Designing a Minibinder for a Streptomyces Carrier Domain

The target was a carrier domain-containing protein from Streptomyces.

Target sequence, possibly one domain of the protein: MNEQESVAREMTAIWCEVLDLGADEMDPDESLFEVGGTSLQAVKLMTRIQEAFGVELELTVVFAEGSVARLTELVEADLLAELDALEPAEVERLLREEAQNG

Starting binder sequence: SRAAAIRIMAGIRPDQLKLLIDEHDRKDDSPESRILLRYAREFYRRMDEEGEPLTDDELLLLYYVFRDAVPDLFYEIFFN

Predicted starting complex, target first:
């Protein structure tokens, strides 16, 4: 994929669902505070994001940096760190899959 | 207003935080509130037992949690 569209699209869907917004009503740079989100909605966001992406997210981060754009960046960074932590045997398996297709 | 929220909360004492936690717990027993209170109780334990200041992000969380949930007691503690 030529960009981080899949994480951003899922994040947008979660954000709009939790905050009951239409996609045309969402500004990816507006924080939870600016859109009038509540502390309970912040918990719902945290929970839904953790379930969707398999990441751990602190509630303080959702409050402090909670916009679609920023949360997308944080999830992408966490997923990249997970890939970097893969065991050497898993990396070798992926490389062998490429050689078998070649 | 982020700076204002942080400044207001920076003066919080452990006894004040405990009052806010107890009142919130009495008023709301939802699953979301239990998660919020788990964070607030951990911050209370750090302040009370370890004497450690809260971070700006932690203060901001407490501001919104208690302003939303227990506005009358919140106002009494910080604006009276």
């Amino acid at each position: 994929m030529n960009e981080q569209e899949s994480v951003a699209r899922e994040m947008t869907a979660i954000w709009c669902e939790v905050l009951d917004l239409g996609a045309d009503e969402m500004d990816p740079d507006e924080s939870l505070f600016e859109v009038g989100g509540t502390s309970l909605q912040a918990v719902k966001l945290m929970t839904r994001i953790q379930e969707a992406f398999g990441v751990e997210l602190e509630l303080t981060v959702v409050f402090a940096e909670g916009s679609v754009a920023r949360l997308t960046e944080l999830v992408e960074a966490d997923l990249l760190a997970e890939l970097d932590a893969l065991e050497p045997a898993e990396v070798e398996r992926l490389l062998r899959e490429e050689a078998q297709n070649g | 207003s982020r700076a204002a929220a942080i400044r207001i909360m920076a003066g919080i004492r452990p006894d004040q935080l405990k009052l806010l936690i107890d009142e919130h717990d009495r008023k709301d027993d939802s699953p979301e509130s239990r998660i919020l209170l788990r964070y607030a109780r951990e911050f209370y334990r750090r302040m009370d037992e370890e004497g450690e200041p809260l971070t700006d992000d932690e203060l901001l969380l407490l501001y919104y949690v208690f302003r939303d949930a227990v506005p009358d007691l919140f106002y009494e503690i910080f604006f009276n």

All structures and binding outcomes described here were calculated, and none was measured.

In round 1, changing the binder's Asp56 to Glu left predicted binding about the same. Neither side chain, in helix 4, held a steady contact with the target. A hydrogen bond from binder Tyr39 to target Glu58 disappeared at no evident cost, and the starting design remained the running best.

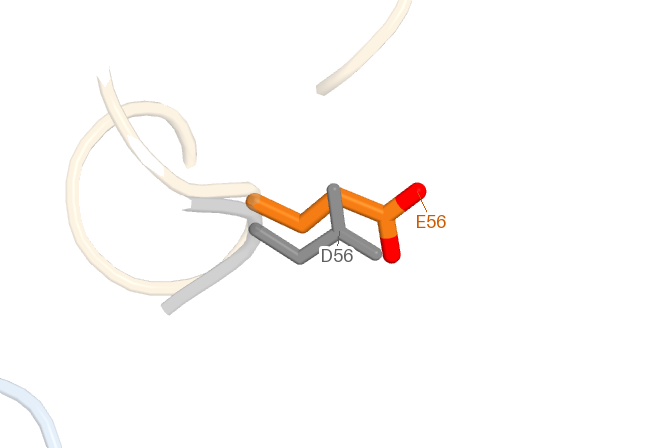
Asp56 to Glu, with the old side chain gray and the new one orange; target residues, blue in the close-ups, are too distant to appear here. Throughout, dashed lines are the polar contacts of just the one model drawn; some don't hold up in repeat predictions, and the text doesn't count them.

Round 2 changed Asp57 to Asn, also in helix 4, and the calculation was indifferent. Both residues packed against target Ala64. The neutral amide removed a negative charge near target Glu65, but relieving that possible repulsion brought no clear benefit, and Asp57 stayed.

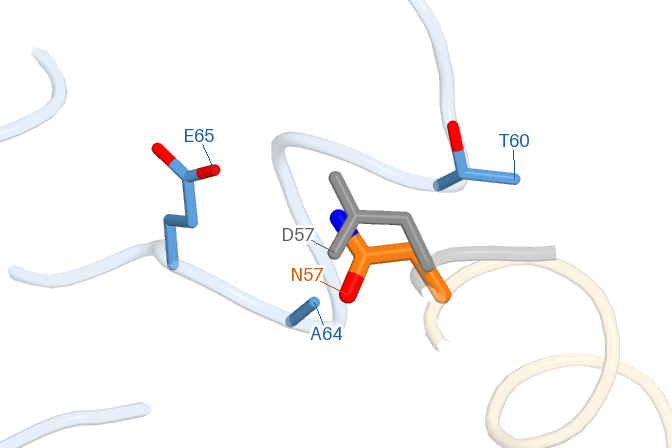
Asp57 to Asn, with target Thr60, Ala64 and Glu65.

Ser33 to Ala, in round 3, was predicted to stabilize the complex. Either residue only grazed target Leu40, although binder Leu36 gained packing against target Phe63. Alanine favors helices more than serine does and may have steadied helix 3. This design became the running best.

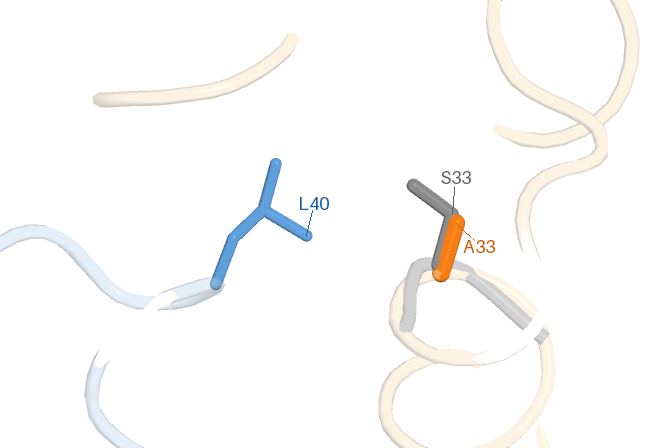
Ser33 to Ala, with target Leu40.

Round 4 replaced Leu36 with Arg and gave a poorer predicted binder. In helix 3, the leucine had rested against target Ser39, Val43 and Phe63. Arginine no longer packed on Phe63, and binder Asp68 lost its hydrogen bond to the target Ser39 backbone. A charged group probably suited this largely nonpolar patch badly, despite new packing elsewhere. Leu36 was retained.

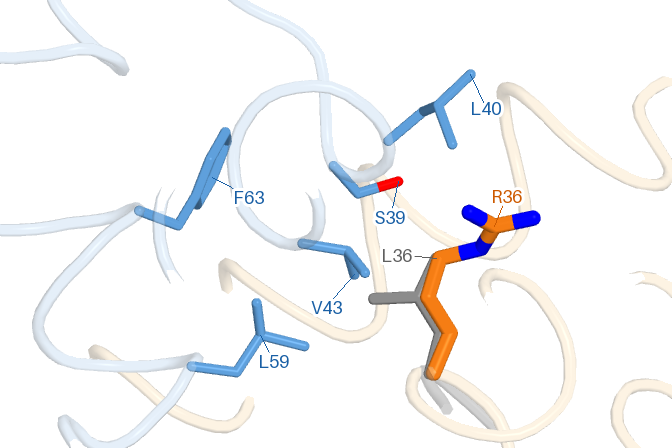
Leu36 to Arg, with target Ser39, Leu40, Val43, Leu59 and Phe63.

In round 5, Tyr39 to Met was disfavored by the calculation. This helix 3 tyrosine had packed against target Leu59 and hydrogen-bonded to its backbone and to target Glu58. Methionine preserved only the packing. Binder Leu36 also parted from target Phe63, and binder Asp68 from target Ser39, so the cost may have been spread across the interface. Tyr39 stayed.

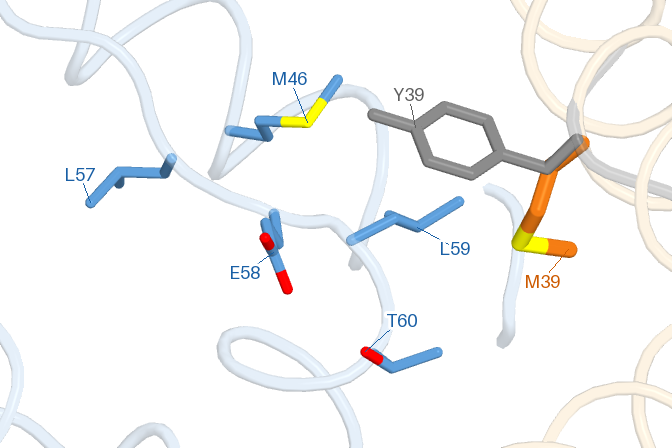
Tyr39 to Met, with target Met46, Leu57, Glu58, Leu59 and Thr60.

Round 6 combined Ile35 to Leu with Tyr64 to Phe, a pair predicted to destabilize the complex. Position 35 in helix 3 still packed against target Val43, and position 64 in helix 4 against target Phe33 and Phe63. Among other shifts, binder Glu32 moved from target Lys44 to Leu40, and binder Tyr39 lost its hydrogen bond to the target Leu59 backbone. Neither substitution could be blamed individually, and both were dropped.

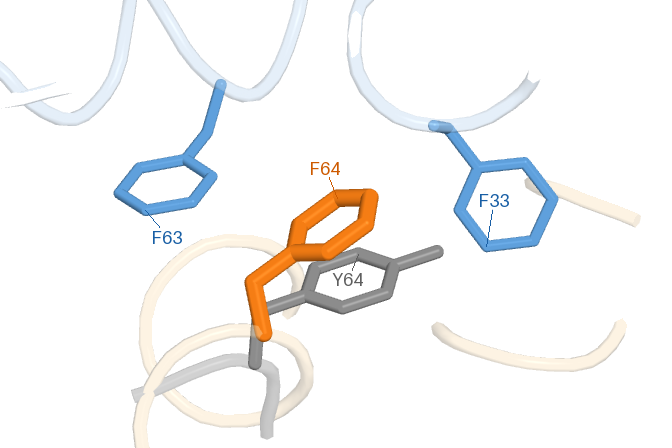
Tyr64 to Phe, with target Phe33 and Phe63.

Arg2 to Val made little difference to predicted binding in round 7. From helix 1, the arginine had donated a hydrogen bond to the backbone of target Ala64, whereas valine made no lasting contact. That bond therefore appeared dispensable, though the running best kept Arg2.

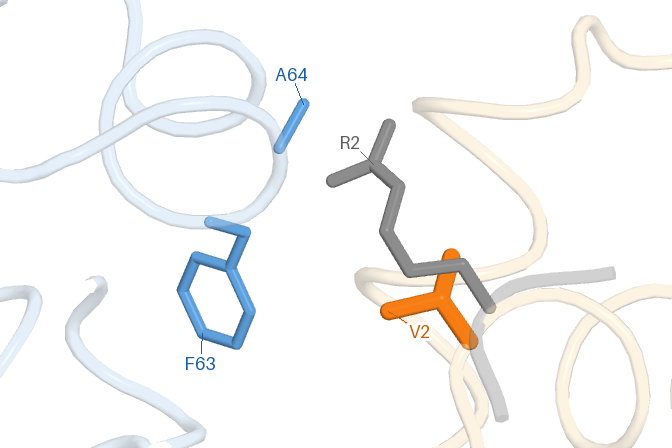
Arg2 to Val, with target Phe63 and Ala64.

Round 8 changed Leu36 to Asn and produced a much poorer predicted binder. The variant could not be placed reliably on the target, so its contacts were unknown. Together with the arginine result, this suggested that the patch around target Val43 and Phe63 needed a nonpolar partner. Leucine remained.

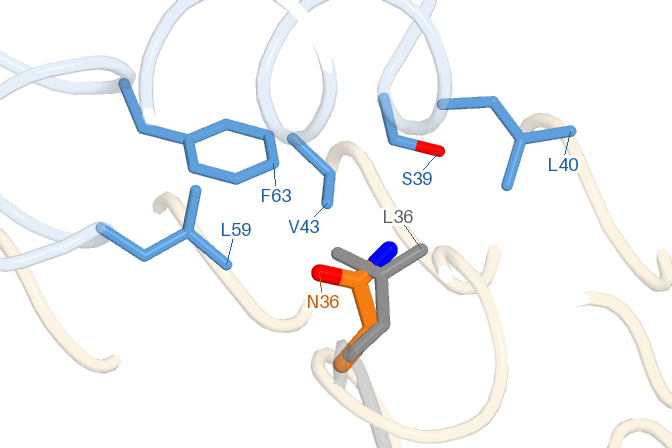
Leu36 to Asn, laid onto the earlier design's pose, with target Ser39, Leu40, Val43, Leu59 and Phe63.

The calculation disfavored Ser30 to Phe together with Ala33 to Leu in round 9. Loop position 30 had no stable target contact in either form. Leu33 packed against target Leu40 more fully than alanine had, but binder Leu36 lost target Phe63 and binder Asp68 lost its bond to the target Ser39 backbone. Added bulk at either site may have shifted the binder, and neither substitution was kept.

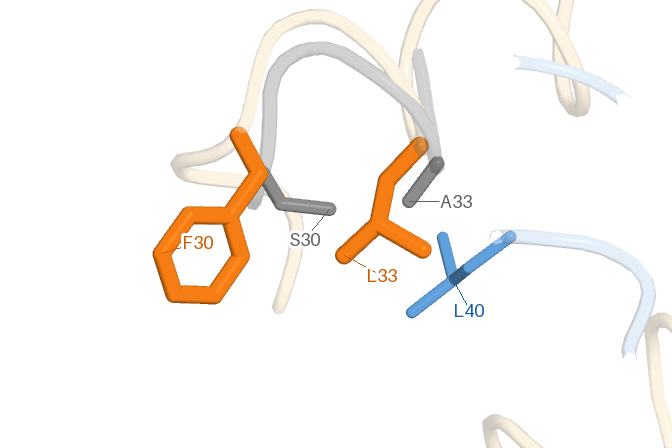
Ala33 to Leu and Ser30 to Phe, with target Leu40.

In round 10, Leu61 to Tyr with Val65 to Asn was predicted to destabilize the complex severely. In helix 4, Leu61 had packed against target Leu59, Thr60 and Phe63, and Val65 against Phe63. The variant had no dependable binding orientation. Tyrosine may have been too large, or asparagine a poor fit, but the pairing left this unresolved. Both were discarded.

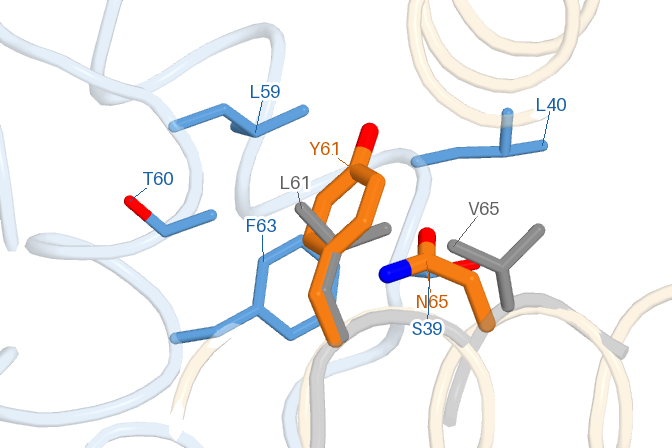
Leu61 to Tyr and Val65 to Asn, laid onto the earlier design's pose, with target Ser39, Leu40, Leu59, Thr60 and Phe63.

Round 11 changed Leu60 to Asn and yielded a better predicted binder. The helix 4 leucine had only brushed target Phe63 and Ala64, while asparagine formed a hydrogen bond to the Phe63 backbone. Binder Asp57 also drew away from target Ala64 and the like-charged Glu65. Trading marginal packing for a polar bond plausibly helped, and Asn60 joined Ala33 in the running best.

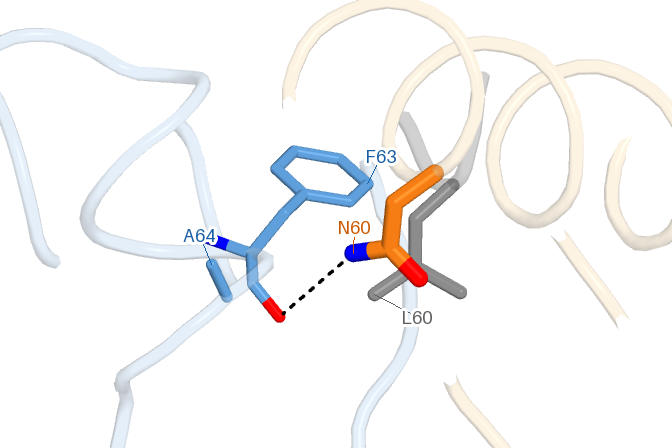
Leu60 to Asn, with target Phe63 and Ala64.

Tyr39 to Asp, in round 12, was predicted to destabilize the complex. Tyrosine packed against target Leu59 in the running best, but the shorter aspartate scarcely reached it. A negative charge may also have been unwelcome near target Glu58. Tyr39 was again retained.

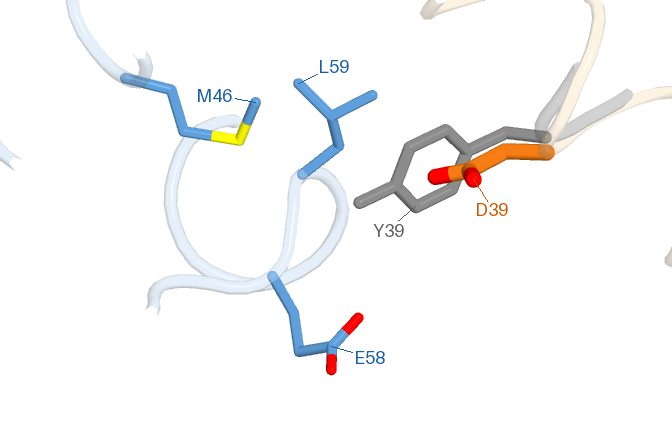
Tyr39 to Asp, with target Met46, Glu58 and Leu59.

Round 13 paired Arg7 to Glu with Val65 to Ser, and the calculation favored the combination. Position 7, in helix 1, made no steady target contact before or after. Position 65 exchanged packing against target Phe63 for a hydrogen bond to target Ser39. That bond offered a plausible explanation, although the charge reversal at position 7 could also have contributed. Both substitutions entered the running best.

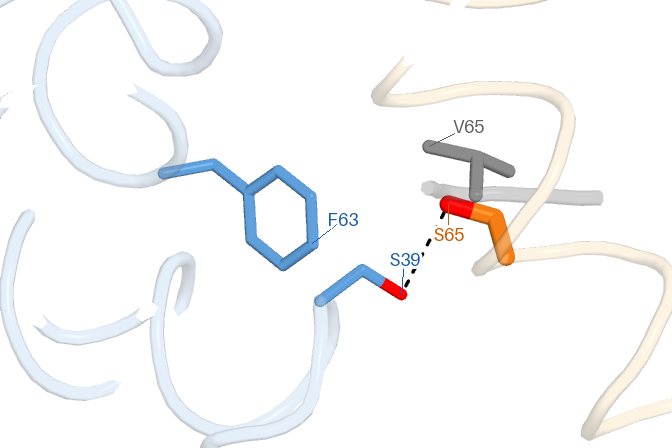
Val65 to Ser, with target Ser39 and Phe63.

In round 14, Lys27 to Gln neither stabilized nor destabilized the predicted complex appreciably. This helix 2 position had no persistent contact with the target, with or without its positive charge. Lys27 stayed.

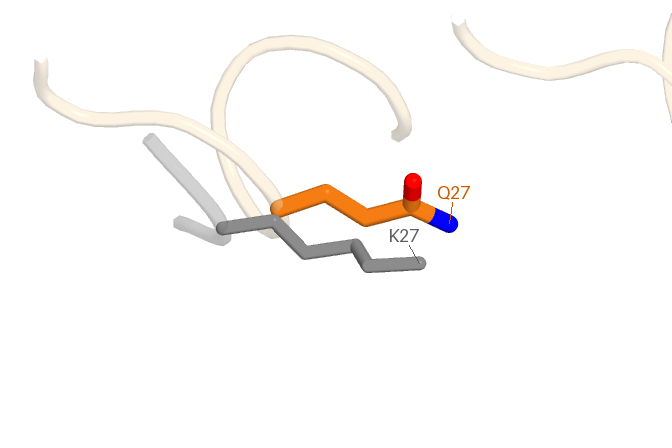
Lys27 to Gln, with no target residue near enough to be drawn.

Asp68 to Leu was strongly disfavored by the calculation in round 15. The helix 4 aspartate lay just within reach of target Thr38, and leucine made no steady contact, while the binder backbone at positions 61 and 65 gained hydrogen bonds to target Ser39. These changes did not explain so large a penalty. Asp68, a partner of Ser39 in earlier designs, may have suited this polar spot better, and it was kept.

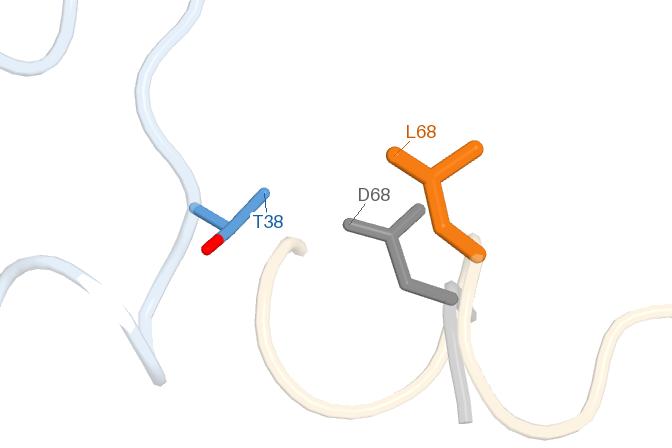
Asp68 to Leu, with target Thr38.

Round 16 changed Asp28 to Gly, giving a poorer predicted binder. The loop aspartate had made only glancing contact with target Leu40, and glycine had no stable contact. So small a difference explained little, though glycine may have loosened the loop leading into helix 3. Asp28 remained.

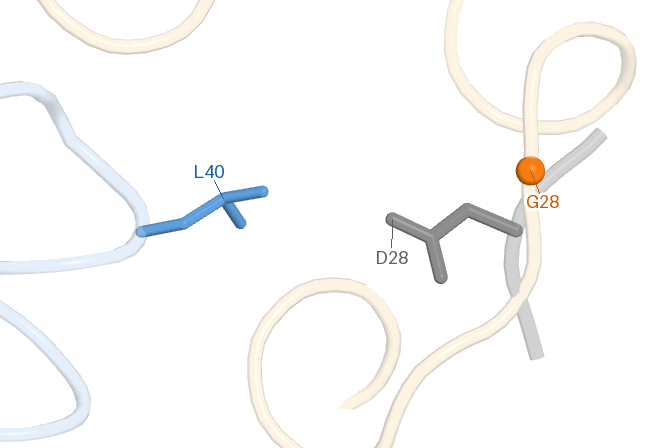
Asp28 to Gly, with target Leu40.

In round 17, Tyr64 to Leu was predicted to destabilize the complex greatly. Leucine still packed against target Phe33 and Phe63, but binder Leu61 lost contact with target Thr60. A broad ring probably fitted the phenylalanines better than a branched chain did. Since phenylalanine at position 64 had been part of a disfavored pair, the hydroxyl may also have mattered. Tyr64 was retained.

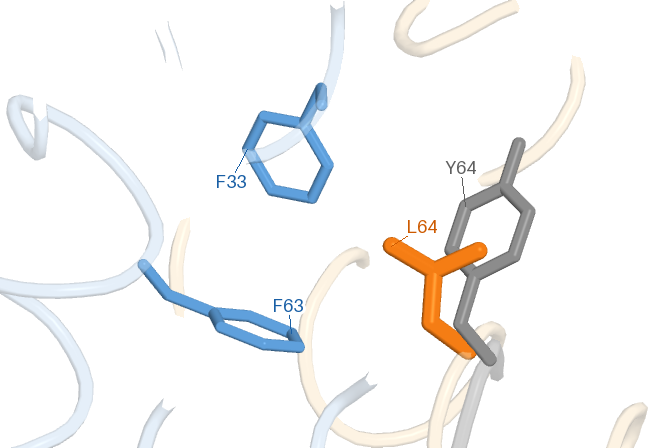
Tyr64 to Leu, with target Phe33 and Phe63.

Round 18 combined Tyr39 to Thr with Phe43 to Tyr, both in helix 3, and predicted binding was essentially unchanged. Threonine kept the packing against target Leu59 but lacked tyrosine's contact with target Met46 and its hydrogen bond to the Leu59 backbone. Position 43 still only skimmed target Thr60, against which binder Asp57 now packed. Tyr39 was thus replaceable in this combination, but the running best stood.

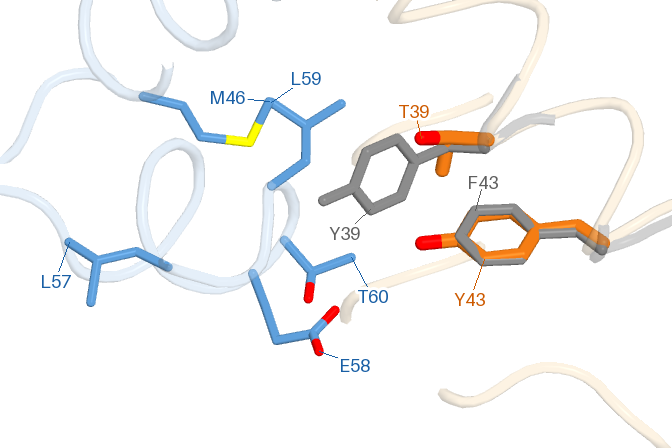
Tyr39 to Thr and Phe43 to Tyr, with target Met46, Leu57, Glu58, Leu59 and Thr60.

The best design overall came from round 13 and carried Arg7 to Glu, Ser33 to Ala, Leu60 to Asn and Val65 to Ser. It was a far better predicted binder than the start, with a confidently modelled interface, although the Asn60 hydrogen bond was no longer among its main contacts.

Final binder sequence: SRAAAIEIMAGIRPDQLKLLIDEHDRKDDSPEARILLRYAREFYRRMDEEGEPLTDDELNLLYYSFRDAVPDLFYEIFFN

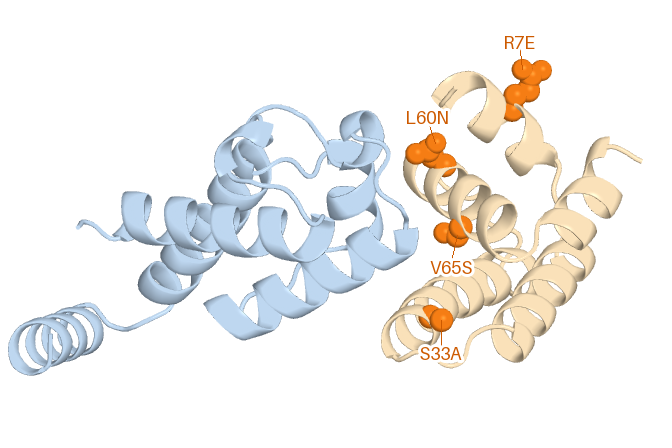
The final complex, with the target pale blue, the binder pale orange and the side chains that differ from the start shown as orange spheres.

The predictions favored a binder that covered the target's nonpolar surface with helices 3 and 4. Binder Tyr64 lay against target Phe33 and Phe63, and binder Leu61 against target Leu59, Thr60 and Phe63. In helix 3, Ile35 met target Val43, Leu36 finally rested on target Leu40, and Glu32 packed against target Val43 and Lys44. Position 39 did well with an uncharged residue contacting target Leu59, either tyrosine or threonine accompanied by binder Tyr43, though methionine fell short.

Around this core, the calculations preferred alanine at binder position 33, asparagine at 60, aspartate at 68 and, alongside Glu7, a serine at 65 that could bond to target Ser39. They argued against polar or charged residues at 36, aspartate at 39, leucine at 64 or 68, and glycine at 28. The paired substitutions at 30 and 33, at 35 and 64, and of Tyr61 with Asn65 were also disfavored, while those tried at binder positions 2, 27, 56 and 57 made little predicted difference.